A phenylalanine sits on a helix of our target, close to two histidines and beside a stretch of beta strand. This is our site on the antibiotic biosynthesis monooxygenase from a Nitrospinota bacterium, and facing it is a minibinder of 94 residues. Every structure and verdict on binding here comes from computed predictions of the interface, with no experiment behind it.

Here is the target: MYIVMNRFQVAEGREGEFEEIWRTRDSYLKEVDGFREFNLLRGEGGDFISHTIWESKSAFEGWVGSDAFHKAHSRASETPPDIFAGPAKVSMYDVLMTQTK

And here is the starting binder: NEEKEERRKYFRIFRRWLKEDLGSDDEYLKSPVKQYVYVLSDLIEDFGEEDEEIREILEFLQDTMENNEEFDAKEFKKALLRLIDLAEKKLEKQ

In silico complex, binder last:
């Protein structure tokens, strides 16, 4: 399994607006082969992470190269740029171990 | 083979999006564009990383996305299109 995180720094006082944008946006992820799970994470101080879980690295790369990705991010271009306190950062990990209950 | 054909598909789609869908200068600083550059870099790694011009373009794109306060959208788009062209030529030589 493969995890991709998009880390955002949201401007002070704009956190609720950011959350609403994500709550109302269609990501089209349900259409993507090998997509497993999406979580939006809220940390302290305007820290947010878009957390996705994929069956494989190739599944994630298929997503980025898909029309679904394009459709999802056509709507994302409507996010006001001043909502962010800094640039987004992308990080990616192979899952070495999973434990579930 | 199937992997080579998948890479051709990515190059075609990325070129299309660059020509049709990227509009304003701030689009190049957004997470979707960073993901495109990451995927391109990963796809090129096993056949293009040895090419000095490809490495230089990738470094320029990554630096521009992370730290460039005065950024030229036309130059960034031109570099992306050149990267795709170089990568396609390299791929077909395999």
């Amino acid at each position: 399994m493969y995890i991709v995180m998009n880390r955002f720094q949201v401007a002070e006082g704009r956190e609720g607006e950011f959350e609403e944008i994500w709550r109302t946006r269609d990501s089209y992820l349900k259409e993507v082969d090998g997509f497993r799970e999406f979580n939006l994470l809220r940390g302290e101080g305007g820290d947010f992470i878009s957390h996705t879980i994929w069956e494989s690295k190739s599944a994630f790369e298929g997503w980025v190269g898909s029309d679904a990705f394009h459709k999802a991010h056509s709507r994302a271009s409507e996010t006001p740029p001043d909502i962010f306190a800094g640039p987004a950062k992308v990080s990616m990990y192979d899952v070495l171990m999973t434990q579930t209950k | 083979n199937e992997e080579k054909e998948e890479r051709r598909k990515y190059f075609r789609i990325f070129r299309r999006w660059l020509k049709e869908d990227l509009g304003s200068d701030d689009e190049y600083l957004k997470s979707p564009v960073k993901q495109y550059v990451y995927v391109l870099s990963d796809l090129i790694e096993d056949f293009g990383e040895e090419d000095e011009e490809i490495r230089e373009i990738l470094e320029f794109l990554q630096d521009t996305m992370e730290n460039n306060e005065e950024f030229d959208a036309k130059e960034f788009k031109k570099a992306l299109l050149r990267l795709i062209d170089l990568a396609e030529k390299k791929l077909e030589k395999q």

That phenylalanine is the target's Phe69, and the binder's first two helices both touch it. Each candidate carries mutations made on the best binder so far, which we'll call the template.

We begin with leucine in place of Pro32 and alanine in place of Lys34. Predicted recognition of the target is far poorer than in the template. On the binder's second helix, the proline rests against target Phe69 and His73, while the lysine hydrogen-bonds to the backbone of target Ala88. The candidate has no reliable pose, and either loss could be responsible.

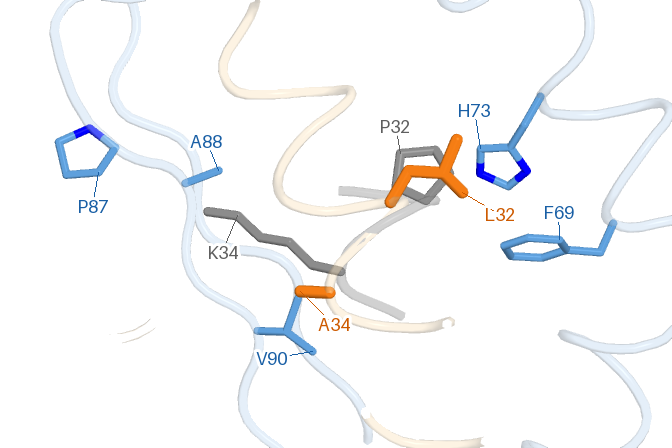
Leucine 32 and alanine 34 near target Phe69, His73 and Ala88, with old side chains gray, new ones orange and target residues blue. These views use one predicted model apiece and draw its polar contacts as dashes; the text goes by what most predictions agree on, which may be fewer bonds.

Next comes isoleucine in place of Val39, with serine in place of Asp42. This candidate is modelled as a severely compromised binder. The valine lies against target Glu61 and Val64, and the aspartate forms a salt bridge with target Lys57. Extra bulk or lost charge may explain why no convincing complex emerges.

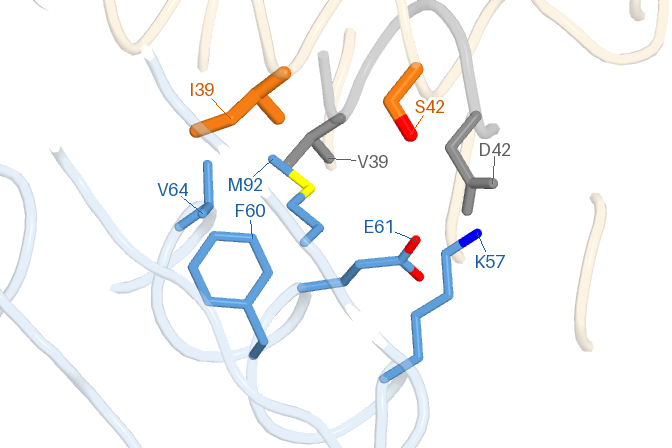
Isoleucine 39 and serine 42, with target Lys57, Glu61 and Val64.

With leucine in place of both Ser31 and Lys34, computed affinity moves sharply downward. The original side chains hydrogen-bond to target Asn6 and the Ala88 backbone, respectively. Leucine's side chain can make neither bond, a plausible reason the placement becomes uncertain.

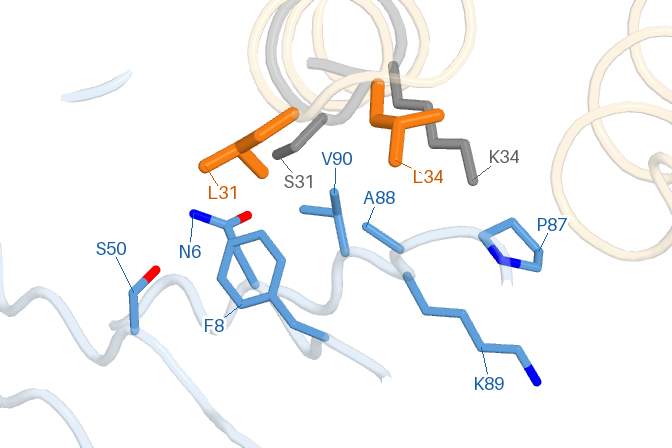
Leucines 31 and 34, with target Asn6, Ala88 and Val90.

The binder bearing threonine in place of Ser31 and tyrosine in place of Asp42 is expected to engage far less tightly than the template. We have no dependable structure to inspect. Threonine keeps a hydroxyl but may crowd target Asn6, and tyrosine gives up the charge that pairs with target Lys57.

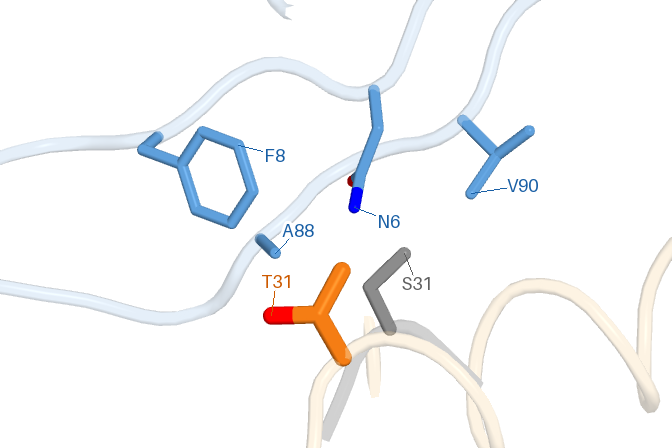
Threonine 31, with target Asn6 and Phe8.

Now take glutamine in place of both Asp21 and Glu27. Predicted recognition improves over the template. On the first helix, position 21 trades its hydrogen bond with target His70 for one to the backbone of target His73. Loop position 27, which only grazed target Ser77, now has no lasting contact.

The binder also shifts: its Tyr28 gains a hydrogen bond to the backbone of target Ala85, and its Trp17 reaches target His73, while its Tyr10 and Phe14 lose contacts. The benefit may come from that repositioning, though we can't credit either mutation alone. Both go into the new template.

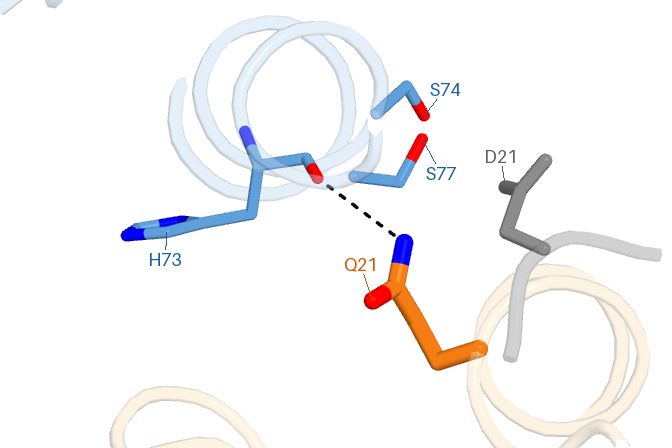
Glutamine 21 near target His73, Ser74 and Ser77, with the old binder overlaid on the new pose.

The candidate with glutamine in place of Tyr28 and alanine in place of Pro32 is predicted to be a much weaker binder. The tyrosine covers the target loop from Ala85 to Pro87, and the proline meets target Phe69. Shrinking both probably removes support, and no clear pose remains.

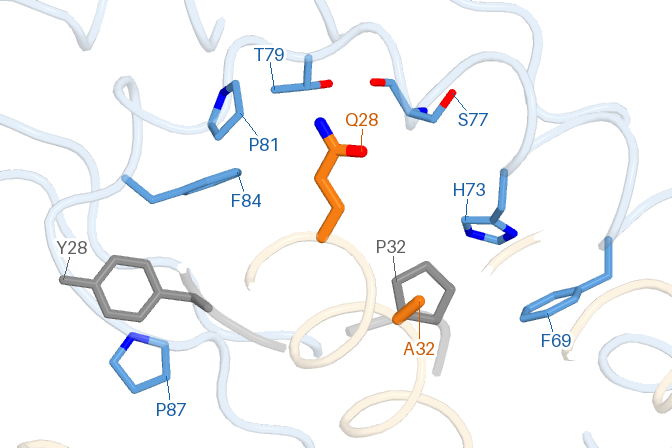
Glutamine 28 and alanine 32, overlaid on the earlier pose near target Phe69, Phe84 and Pro87.

With phenylalanine in place of Tyr10 and leucine in place of Glu20, modelled affinity moves downward. The ring still lies on target Gly65, and leucine settles against target His70, which the glutamate hardly reached. New contacts appear elsewhere, including a salt bridge from binder Arg16 to target Asp67. But binder Gln21 and Tyr28 lose their hydrogen bonds to the target backbone, which may outweigh the gains. We keep the template.

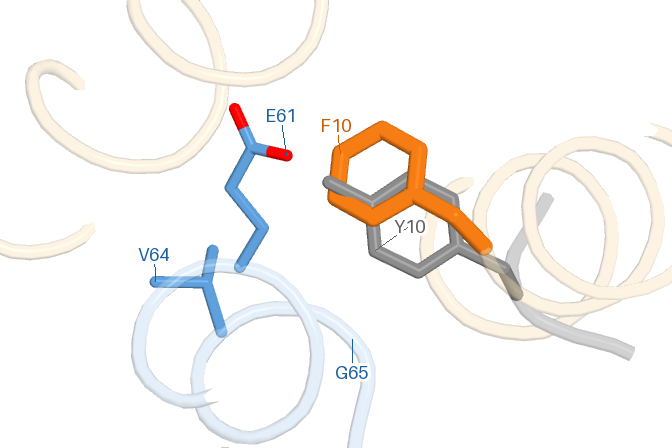
Phenylalanine 10, with target Glu61, Val64 and Gly65.

Put glutamine in place of Tyr28 and isoleucine in place of Pro32, and predicted engagement is far looser than the template's. Isoleucine offers more hydrophobic surface than alanine for target Phe69, yet the binder again can't be placed reliably. Since both candidates lack the tyrosine, we can't judge position 32 separately.

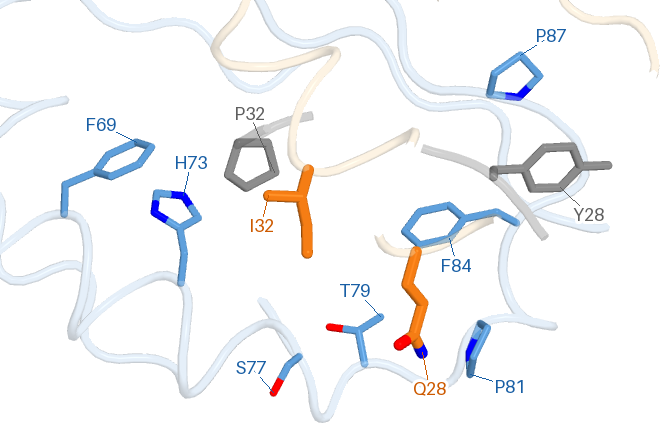
Glutamine 28 and isoleucine 32, overlaid on the earlier pose near target Phe69, His73 and Pro87.

What about valine in place of Tyr38 and alanine in place of Val39? Computed recognition is far poorer. In the template, these neighbours span target Val90 and Met92 on the strand and Glu61 and Val64 on the helix. The smaller pair presumably leaves a gap, although the pose is too uncertain to show it.

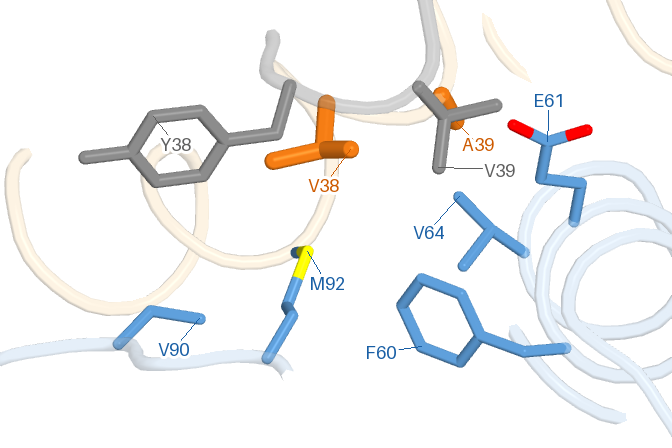
Valine 38 and alanine 39, overlaid on the earlier pose near target Val64, Val90 and Met92.

Arginine in place of Tyr28, with asparagine in place of Tyr38, gives what is modelled as a badly compromised binder. One ring leaves the target's Ala85 loop, the other leaves its Val90 and Met92, and no trustworthy complex results. These polar replacements likely suit such nonpolar surfaces poorly.

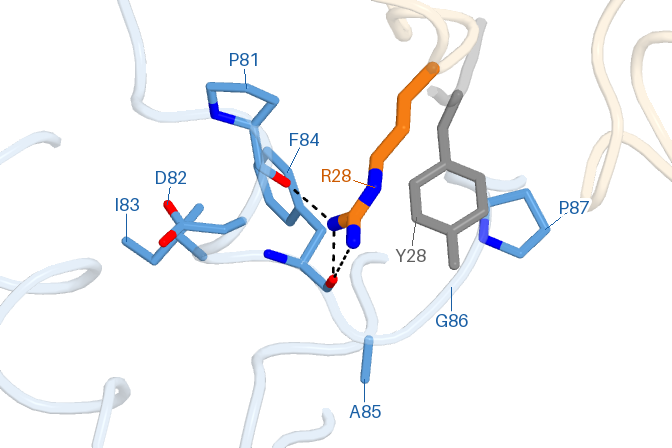
Arginine 28, with target Phe84, Ala85, Gly86 and Pro87.

With tyrosine in place of Ser31 and leucine in place of Tyr36, expected affinity drops steeply. The small serine sits against target Asn6, where a ring may not fit, and leucine may not reproduce the tyrosine's contact with target Val64. Without a firm pose, both remain guesses.

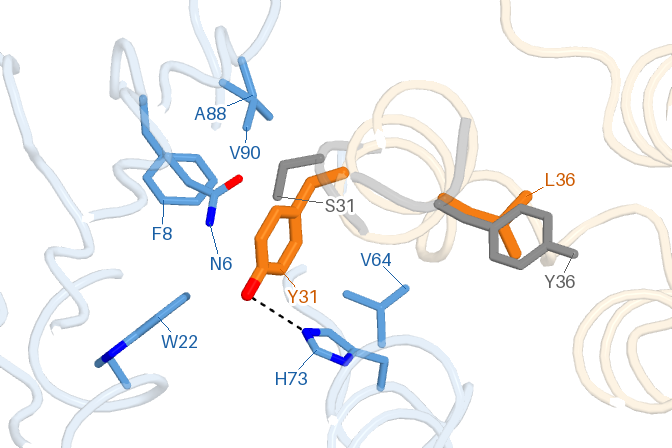
Tyrosine 31 and leucine 36, with target Asn6, Phe8 and Val64.

The binder bearing glutamate in place of Lys34 and lysine in place of Asn68 is predicted to hold the target far less tightly. Glutamate cannot donate the lysine's hydrogen bond to the backbone of target Ala88, and the loop mutation may disturb the asparagine's contact with target Pro87. The new arrangement is unresolved.

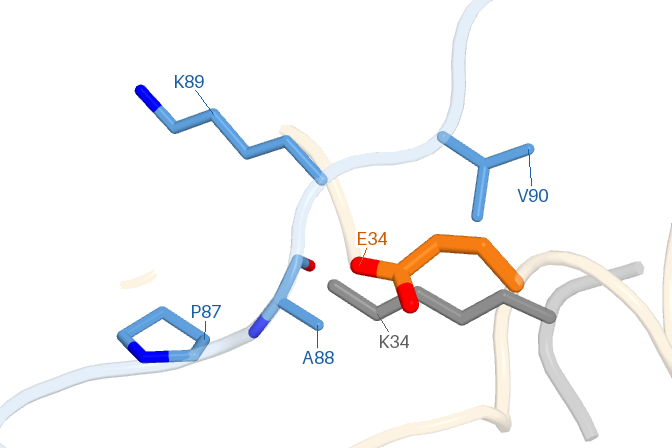
Glutamate 34, overlaid on the earlier pose near target Ala88, Lys89 and Val90.

With valine in place of Ser31 and aspartate in place of Asn68, modelled recognition falls far below the template's. Valine removes a hydroxyl beside target Asn6, while aspartate brings a charge toward the nonpolar target Pro87. Either could be why the binder finds no definite position.

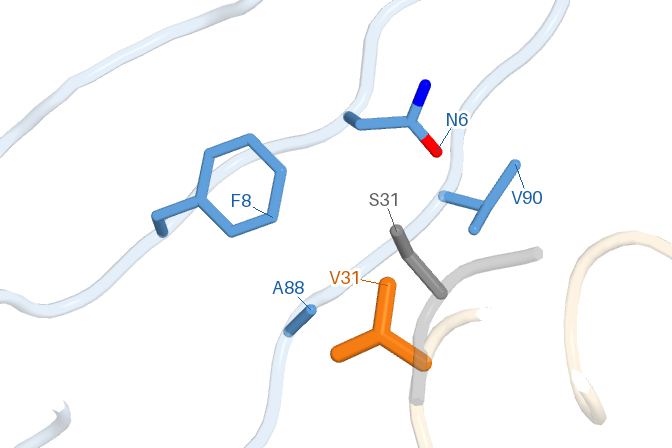
Valine 31, overlaid on the earlier pose near target Asn6 and Phe8.

Next is valine in place of Pro32, with glutamate in place of Asp42. In the prediction, this behaves as a greatly impaired binder. The mutations look mild, keeping a nonpolar group for target Phe69 and a negative charge for target Lys57. The lack of a credible pose suggests that shape or reach matters at one or both positions.

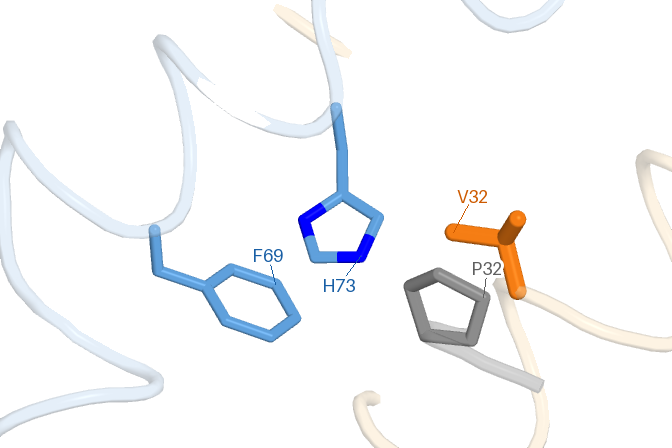
Valine 32, with target Phe69 and His73.

With leucine in place of Glu20 and glutamine in place of Pro32, computed affinity moves far downward. The same leucine appeared earlier in a candidate that kept a defined pose, and this one has none. Suspicion therefore falls on losing the compact proline against target Phe69, though that mutation isn't isolated.

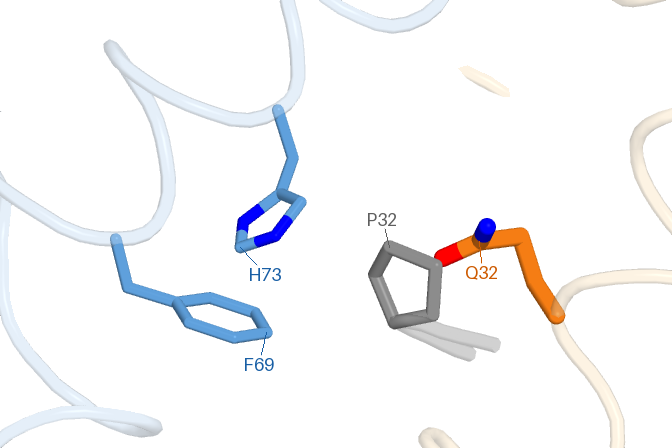
Glutamine 32, overlaid on the earlier pose near target Phe69 and His73.

The binder bearing asparagine in place of Ile13 and phenylalanine in place of Trp17 is predicted to engage far more tightly than the template. On the first helix, the isoleucine only brushed the target. Asparagine hydrogen-bonds to target Asp67 and the backbone of Gly65 and Ser66, and leans on target His70.

Phenylalanine keeps the tryptophan's contact with target His73 but gives up Phe69 and His70, and binder Arg16 now rests against that His70. The smaller ring may make room for the new polar network, but the mutations arrive together and share the credit. Both are kept.

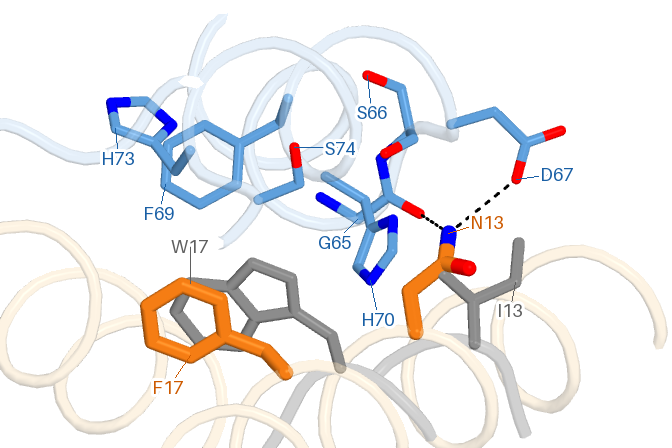
Asparagine 13 and phenylalanine 17, with target Gly65, Ser66, Asp67, His70 and His73.

That gives us the best design overall, carrying Asn13, Phe17, Gln21 and Gln27. Its interface is confidently modelled, and its predicted binding is far better than at the start.

Here is its sequence: NEEKEERRKYFRNFRRFLKEQLGSDDQYLKSPVKQYVYVLSDLIEDFGEEDEEIREILEFLQDTMENNEEFDAKEFKKALLRLIDLAEKKLEKQ

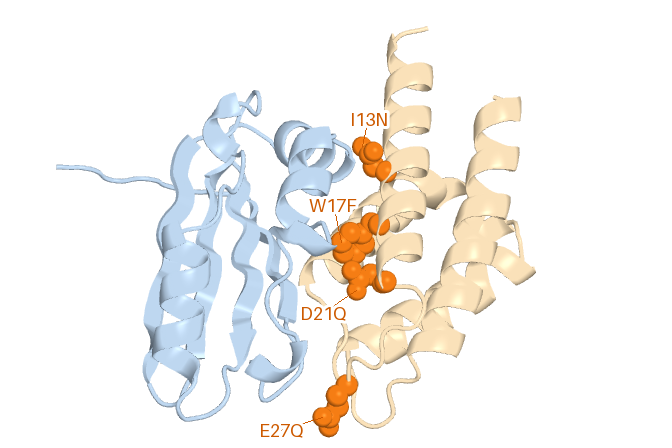
The whole final complex, with the target pale blue, the binder pale orange and side chains changed from the start as orange spheres.

So what does this target want? On the binder's first helix, the predictions favor a small hydrogen-bonding side chain at 13, facing target Gly65 to Asp67, paired with a modest aromatic at 17. They also favor glutamines over acids at 21 and 27, taken together, although neither holds a steady contact in the final complex.

On the second helix, they favor keeping a small hydroxyl at 31, proline at 32, a donor such as lysine at 34, tyrosines at 36 and 38, valine at 39 and aspartate at 42. Binder Gln35, never mutated, reaches target Asn6, Phe60, Phe69 and Val90. From the binder's loops, Tyr28 and Asn68 rest on target Pro87.

The predictions argue against trimming those tyrosines, enlarging position 31, replacing the proline or giving up hydrogen bonds to the target's backbone. Because every mutation came with a partner, each preference for a single position remains an inference.